# Designing a minibinder for RNA polymerase subunit sigma-24

The target is RNA polymerase subunit sigma-24 from Planococcaceae.

Target sequence: MQFELIAEAYQPMISSILRKTSIYRDHELFRQAALIALWKAWGNYEESKGSFAGYAYRSMYGAVLDELKKSSKDVPMQDDFFANASIDVQTHKFQELIIELPPLLQEILLLSYYEGYTAEEISERIGLSVPGVKKRKKSALIKLREFYKSDSE

Starting binder sequence: SLIKSLKRLLRLLAIALLANDDDDEEVEELIFESADLTEEVIKNGIDDPEVQKKMKKLIDKVLDKI

In silico complex, binder last:
């Protein structure tokens, strides 16, 4: 219950970490590693040690880097049932944010925000030019701004 | 309710992250402020006036980045 809200609230931080570490493949694996680290940090946190956000950030960043060192083939994020269920919920919540967009724009935003891909990586993955990806991302953002700025009440 | 405001904040923050470069320090700072505020919401309850004030101010900051 509380961890579900924490996991939802930390998705922007996880997405920022994925972008900063330039992860180009297996983004669900690295997002799962970050969520497991967040869960462990939540269970081990003591208020006397300072901000949980800072502690969680370092834990998640370290876990993402550790996963990068394993690199390529092992499946270290197996059946942590709690972390897997949280990933499914967060994917659904992000999809609800973008559901009104055309499918191509949804895919571009999902890859950019949730998976942490750059425009160059999205271009390679879906077969559009880099300028084409950037243009479509900009169009999607304009539509999202309209939906969510005017929907404040 | 603070929970509804928090969910709105997280949606706006997702849009702000998408709208800005991956090295934008202001957006990153807003991400950390949002994380800290979420902890305050959980600990202090849904109707804490100081948390409500912080929430409104943070939403305004995030809107400036969209």
């Amino acid at each position: 219950m509380q961890f579900e809200l924490i996991a939802e609230a930390y998705q922007p931080m996880i997405s920022s970490i994925l972008r900063k570490t330039s992860i180009y493949r297996d983004h669900e694996l690295f997002r799962q590693a970050a969520l497991i680290a967040l869960w462990k940090a939540w269970g081990n946190y003591e208020e006397s040690k300072g901000s949980f956000a800072g502690y969680a950030y370092r834990s998640m960043y370290g876990a993402v880097l550790d996963e990068l060192k394993k690199s390529s083939k092992d499946v270290p994020m197996q059946d942590d049932f709690f972390a897997n269920a949280s990933i499914d919920v967060q994917t659904h919540k992000f999809q609800e944010l973008i559901i009104e967009l055309p499918p191509l724009l949804q895919e571009i935003l999902l890859l950019s925000y949730y998976e942490g891909y750059t425009a160059e990586e999205i271009s390679e993955r879906i077969g559009l030019s880099v300028p084409g990806v950037k243009k479509r991302k900009k169009s999607a953002l304009i539509k999202l701004r309209e939906f969510y700025k005017s929907d404040s009440e | 309710s603070l929970i509804k405001s928090l969910k709105r904040l997280l949606r706006l923050l997702a849009i702000a992250l998408l709208a800005n470069d991956d090295d934008d320090e202001e957006v990153e700072e807003l991400i950390f402020e949002s994380a800290d505020l979420t902890e305050e919401v959980i600990k202090n309850g849904i109707d804490d006036p100081e948390v409500q004030k912080k929430m409104k101010k943070l939403i305004d900051k995030v809107l400036d980045k969209i």

All structures and outcomes here are computed predictions, with no experimental check.

## The binder helices near the target's N-terminal end

Q: What does L10K, in the binder's first helix, do?

A: Predicted affinity falls, so the starting design stays. The leucine rests against target E8 and A9, whereas the lysine touches target P12 instead. Although a positive charge might seem to suit E8, no salt bridge appears, and leucine's nonpolar surface is probably more useful here.

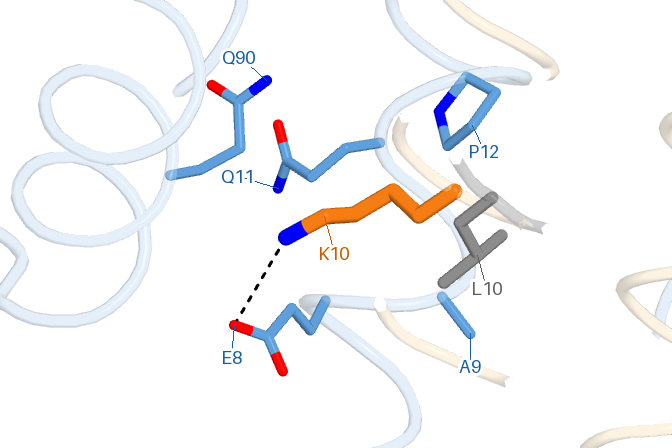
L10K near target E8, A9 and P12, with the old side chain in gray, the new one in orange and target residues in blue. Here and below, any dashes link polar atoms that lie close in one sampled model; the text counts only contacts that most of the models share.

Q: How does A35R, in the binder's second helix, fare?

A: It is strongly disfavored by the calculation and is dropped. The alanine sits against target Y10, while the arginine variant has no reliably predicted binding position. A long, charged side chain likely cannot fit where a methyl group lies.

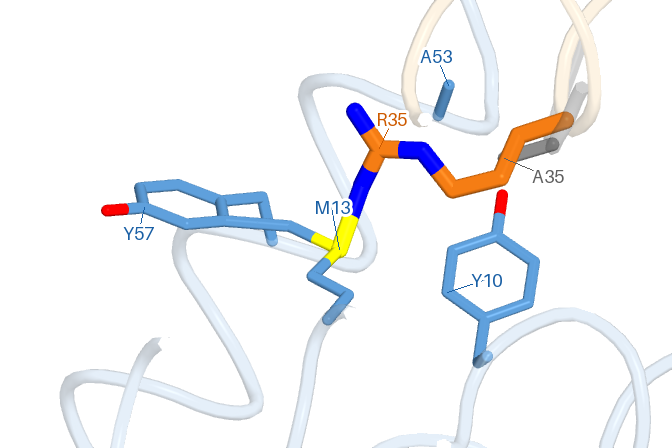
A35R with target Y10, M13, A53 and Y57.

Q: What about A35M at the same binder position?

A: Predicted binding is weaker, and the alanine stays. Methionine keeps the contact with target Y10 and also reaches A9 and A53. The added contacts bring no benefit, which suggests that its bulk keeps the helix from settling closely.

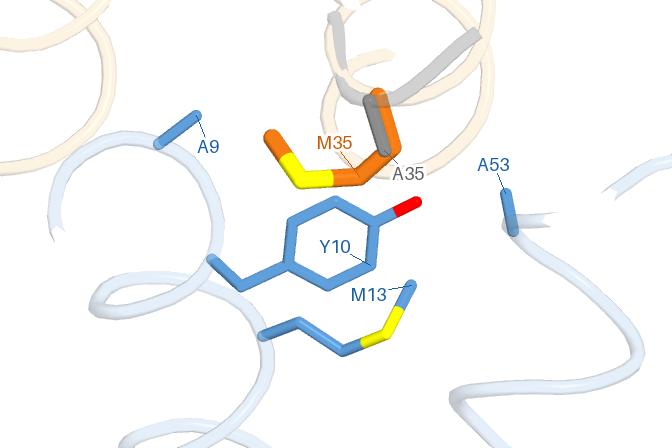
A35M with target A9, Y10, M13 and A53.

## The edge of helix 1 and the middle of helix 2

Q: What follows from R8H in the binder's first helix?

A: Predicted affinity is about the same, and the substitution is not kept. Arginine only grazes target Y148 and S152. Histidine lies against both and against D151, hydrogen bonding to S152 and the Y148 backbone. Meanwhile binder A14 and L17 lose contact with target Y113, which may offset the gain.

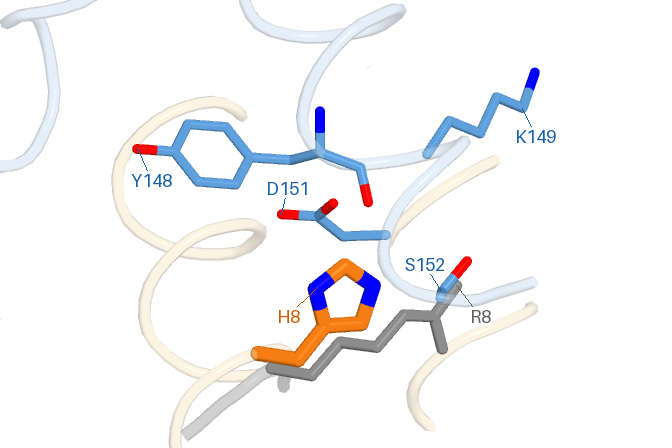
R8H with target Y148, D151 and S152.

Q: How does the binder respond to F32L in its second helix?

A: It becomes a poorer predicted binder, so phenylalanine is retained. The ring spans target M13, A53 and Y57, but leucine reaches only M13. This largely nonpolar patch seems to need the ring's breadth.

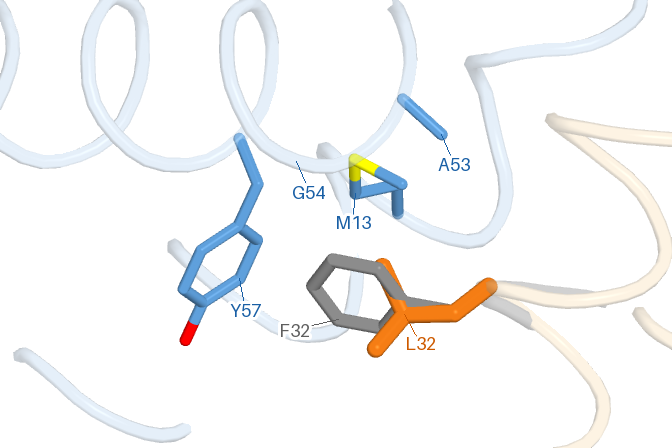
F32L with target M13, A53 and Y57.

Q: And I31E, at the neighboring binder position?

A: Predicted affinity falls sharply, and the substitution is rejected. Isoleucine covers target P12 and M13; with glutamate, the complex cannot be modelled with confidence. Burying a carboxylate against these nonpolar residues would cost it its water without supplying a partner, a likely cause.

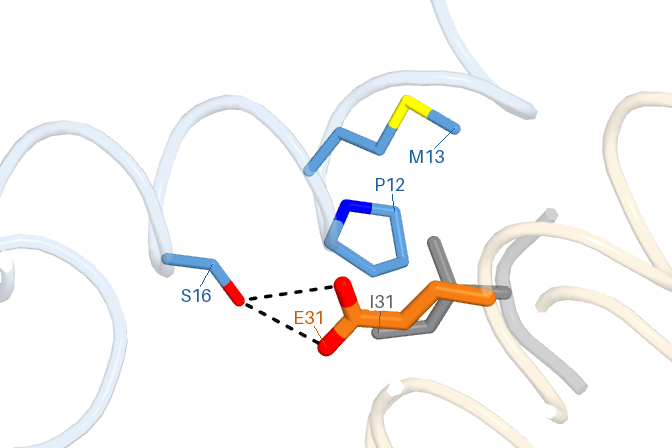
I31E with target P12, M13 and S16.

## Around target Y10, P12 and S15

Q: Does L13V, in the binder's first helix, make a difference?

A: Predicted binding is essentially unchanged, and leucine stays. Both side chains touch target P12, so the smaller nonpolar group appears able to do the same job.

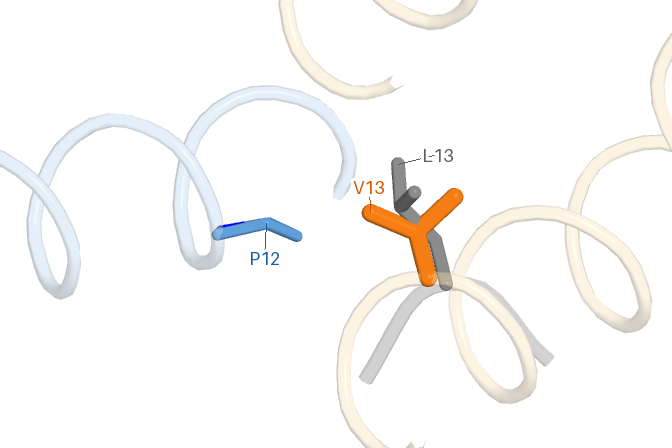
L13V beside target P12.

Q: What happens with L17D, one turn further along the binder helix?

A: The calculation shows no clear preference, and the substitution is not carried forward. Leucine contacts target P12 and Y113, and its backbone hydrogen bonds to R19. Aspartate still touches P12, hydrogen bonds to S15 and Y113, and forms a salt bridge with R19. This mixed surface apparently accepts either nonpolar packing or polar pairing.

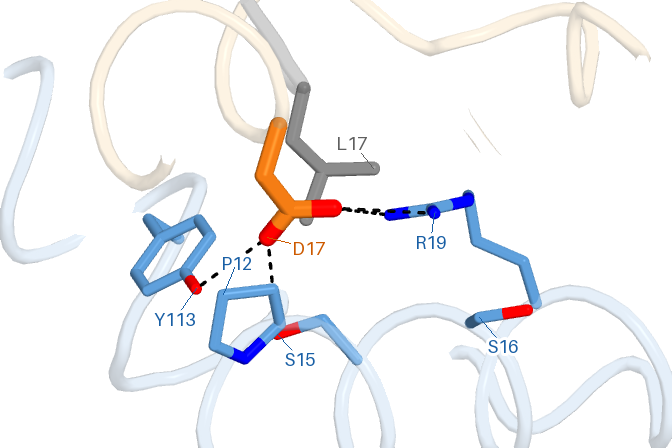
L17D with target P12, S15, R19 and Y113.

Q: How does A35L, in the binder's second helix, compare?

A: Predicted affinity decreases, leaving the starting design in place. Where alanine touches only target Y10, leucine also meets A9, M13 and A53, and binder I42 loses target Q2. As with methionine and arginine, the likely difficulty is too much side chain for the space.

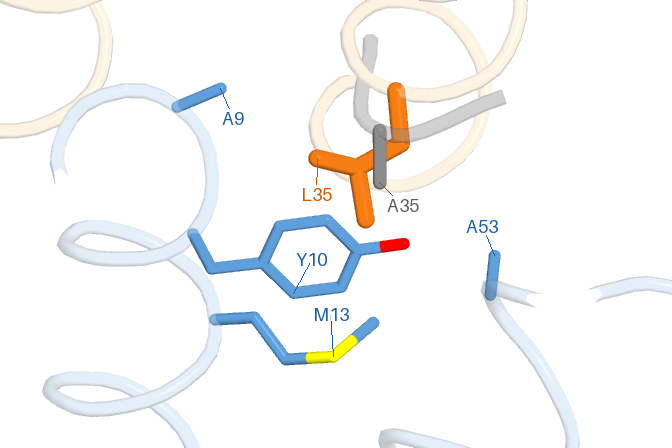
A35L with target A9, Y10, M13 and A53.

Q: What is the effect of A14E in the binder's first helix?

A: Predicted binding is stronger, and this becomes the best design so far. Alanine touches target Y113, whereas glutamate lies against P12 and L97 and hydrogen bonds to S15. Its carbon stem can pack while its tip finds a polar partner, which plausibly explains the gain. Binder K7 also no longer sits near the like charge of target K93.

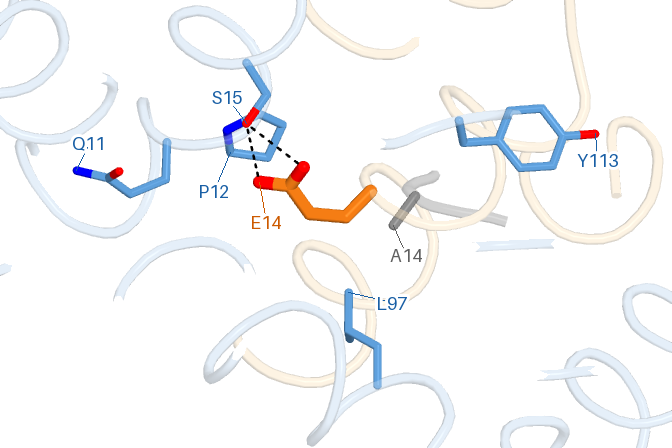
A14E with target P12, S15, L97 and Y113.

## The binder's loop and the flanks of the interface

Q: What does D22Y do in the loop after the binder's first helix?

A: Predicted affinity stays level with the best design so far, which keeps A14E and its aspartate. D22 lies against target R19 and forms a salt bridge with it. Tyrosine gives up the bridge but touches both R19 and Y113, while binder L17 loses its hold on target S15, S16 and R19. The exchanges seem to balance.

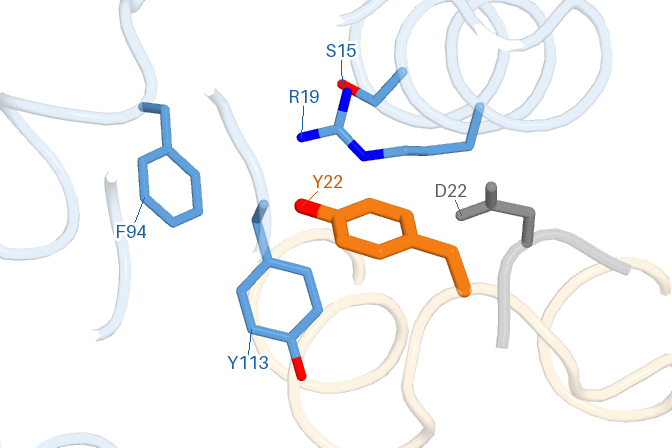
D22Y with target R19, F94 and Y113.

Q: How does R11K, in the binder's first helix, turn out?

A: Predicted binding hardly moves, so arginine remains. Both residues rest against target L97 and Y148, suggesting that the long stem they share matters more than the type of charged tip.

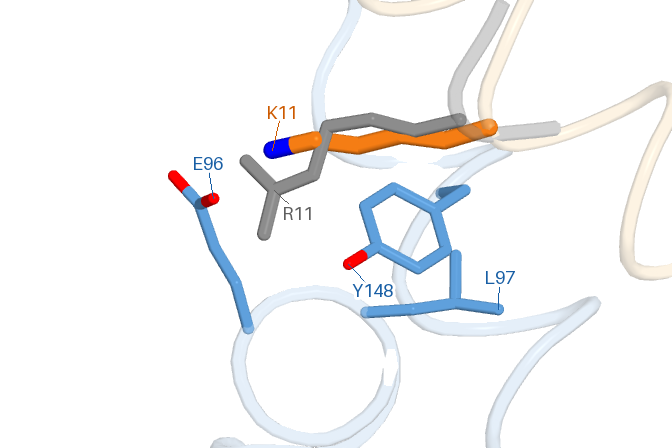
R11K with target E96, L97 and Y148.

Q: What comes of I42Y, late in the binder's second helix?

A: It is an equally good predicted binder, or nearly so, and is not adopted. Isoleucine contacts target Q2, L5 and I6, while tyrosine keeps L5 and reaches M1. The target's N-terminal edge appears to have room for either shape.

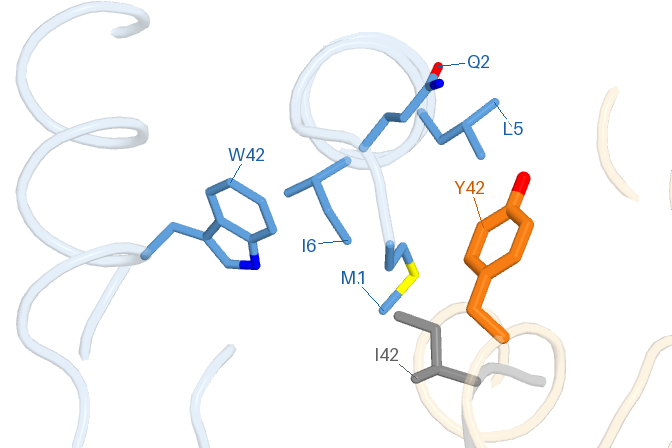
I42Y with target M1, Q2, L5 and I6.

## The end of helix 1 and the center of helix 2

Q: What does A19M, at the end of the binder's first helix, change?

A: Predicted affinity rises, and A19M joins A14E in the best design so far. Alanine scarcely reaches target L141, but methionine settles against L141, L144 and R145. The flexible, nonpolar chain probably covers surface that alanine leaves bare. Binder L63 also gains a backbone hydrogen bond to target K149.

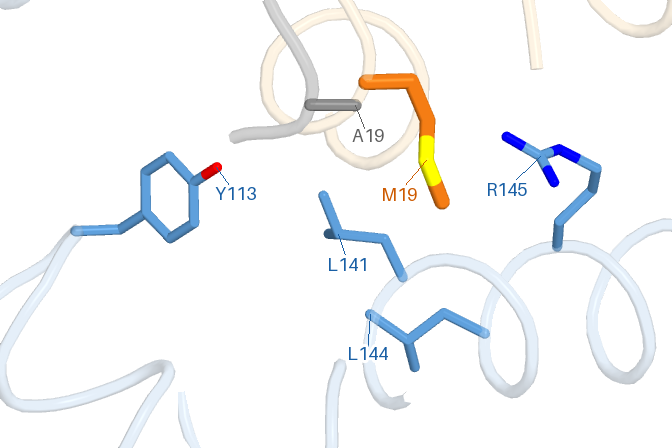
A19M with target L141, L144 and R145.

Q: How is A35P, in the binder's second helix, received?

A: Predicted binding is much weaker, and the substitution is discarded. No dependable arrangement of the complex emerges, so new contacts cannot be compared with alanine's against target Y10. Proline lacks the backbone NH that a helix needs and may distort this one. Together, the variants here point to a small residue that suits a helix.

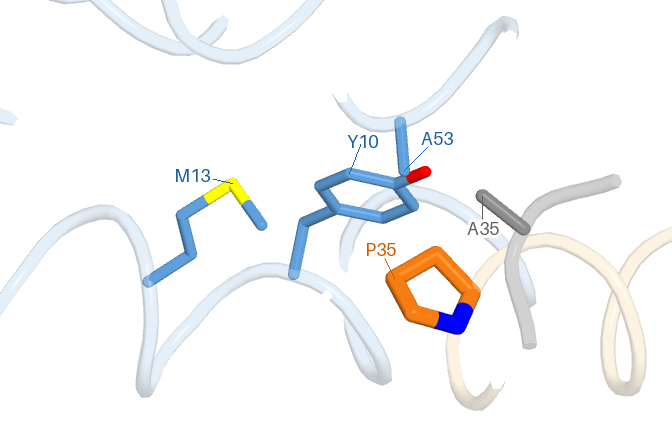
A35P with target Y10, M13 and A53.

Q: What about S34A, next door in the binder?

A: Predicted affinity is virtually unchanged, and serine stays. Neither residue makes a consistent contact with the target, which fits the lack of effect.

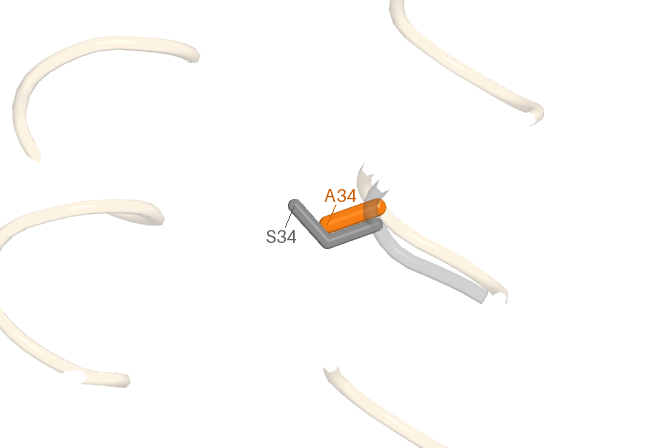
S34A, with no target residue close enough to be drawn.

Q: Where does L18Y, in the binder's first helix, lead?

A: The calculation disfavors it, so leucine is kept. Leucine lies against target F94 and Y113, and tyrosine adds R19. However, binder M19 loses target L144 and R145, and binder D22 loses its salt bridge to target R19. The larger ring seems to disturb its neighbors' interactions.

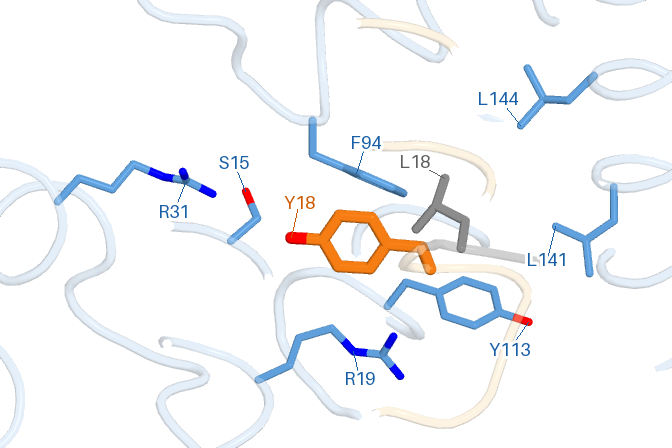
L18Y with target R19, F94 and Y113.

## Helix 1 opposite target Y148 and E8

Q: How does the binder do with I15L?

A: Predicted affinity decreases, and isoleucine stays. Isoleucine touches target Y148, and leucine touches L144 as well. Yet binder L12 loses target Y148, binder E14 loses target L97, and binder M19 loses target L144. The two side chains are the same size, so their different branching is the probable cause.

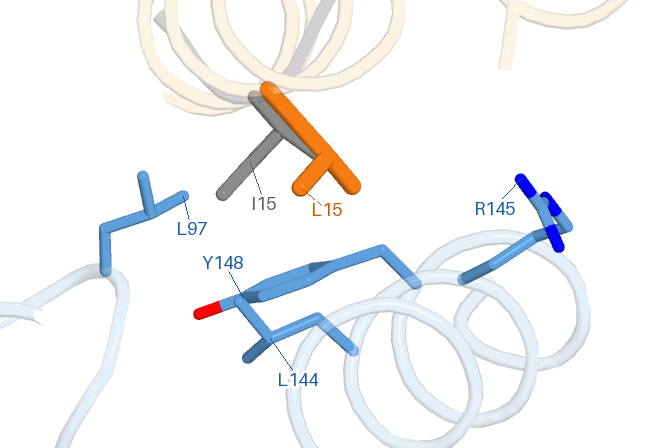
I15L with target L97, L144 and Y148.

Q: What does K7R, early in the binder's first helix, bring?

A: Predicted binding is much the same, and the substitution is not kept. Lysine only brushes target E8, while arginine lies against it and forms a salt bridge. Such a pair may add little if it remains exposed to water.

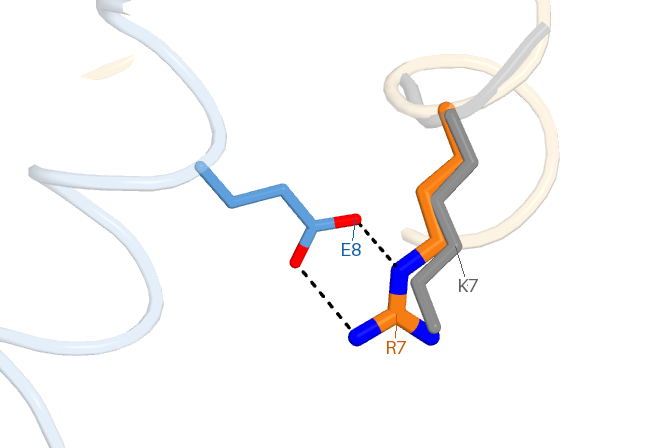
K7R beside target E8.

## The interface as a whole

The best design overall carries A14E and A19M. It is a far better predicted binder than the start, and its interface is modelled with confidence.

Final binder sequence: SLIKSLKRLLRLLEIALLMNDDDDEEVEELIFESADLTEEVIKNGIDDPEVQKKMKKLIDKVLDKI

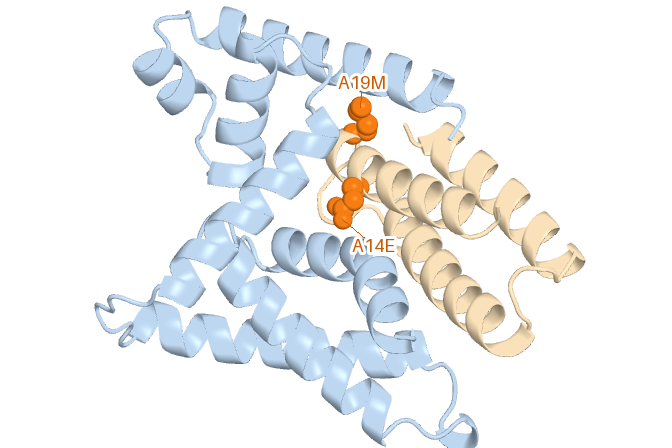
The final complex, with the target in pale blue, the binder in pale orange and the side chains that differ from the start as orange spheres.

The predictions favor a closely fitted, nonpolar face on the binder's second helix. Binder I31 covers target P12 and M13, the ring of binder F32 spans target M13, A53 and Y57, and binder A35 sits against target Y10. They disfavor a negative charge at 31, a smaller leucine at 32, and larger side chains or proline at 35.

On the first helix, the predictions favor leucine at 10 beside target E8 and A9, isoleucine at 15 against target Y148, and leucine at 18 against target F94 and Y113. Glutamate at 14 supplies packing and a hydrogen bond to target S15, and methionine at 19 reaches target L141, L144 and R145. Lysine at 10, leucine at 15 and tyrosine at 18 each lower predicted affinity.

Binder positions 7, 8, 11, 13, 17, 22, 34 and 42 tolerate the alternatives tried, and new polar contacts there bring no clear predicted gain. Overall, the calculation favors side chains that fill available space without displacing their neighbors, and it disfavors extra bulk where the fit already appears tight.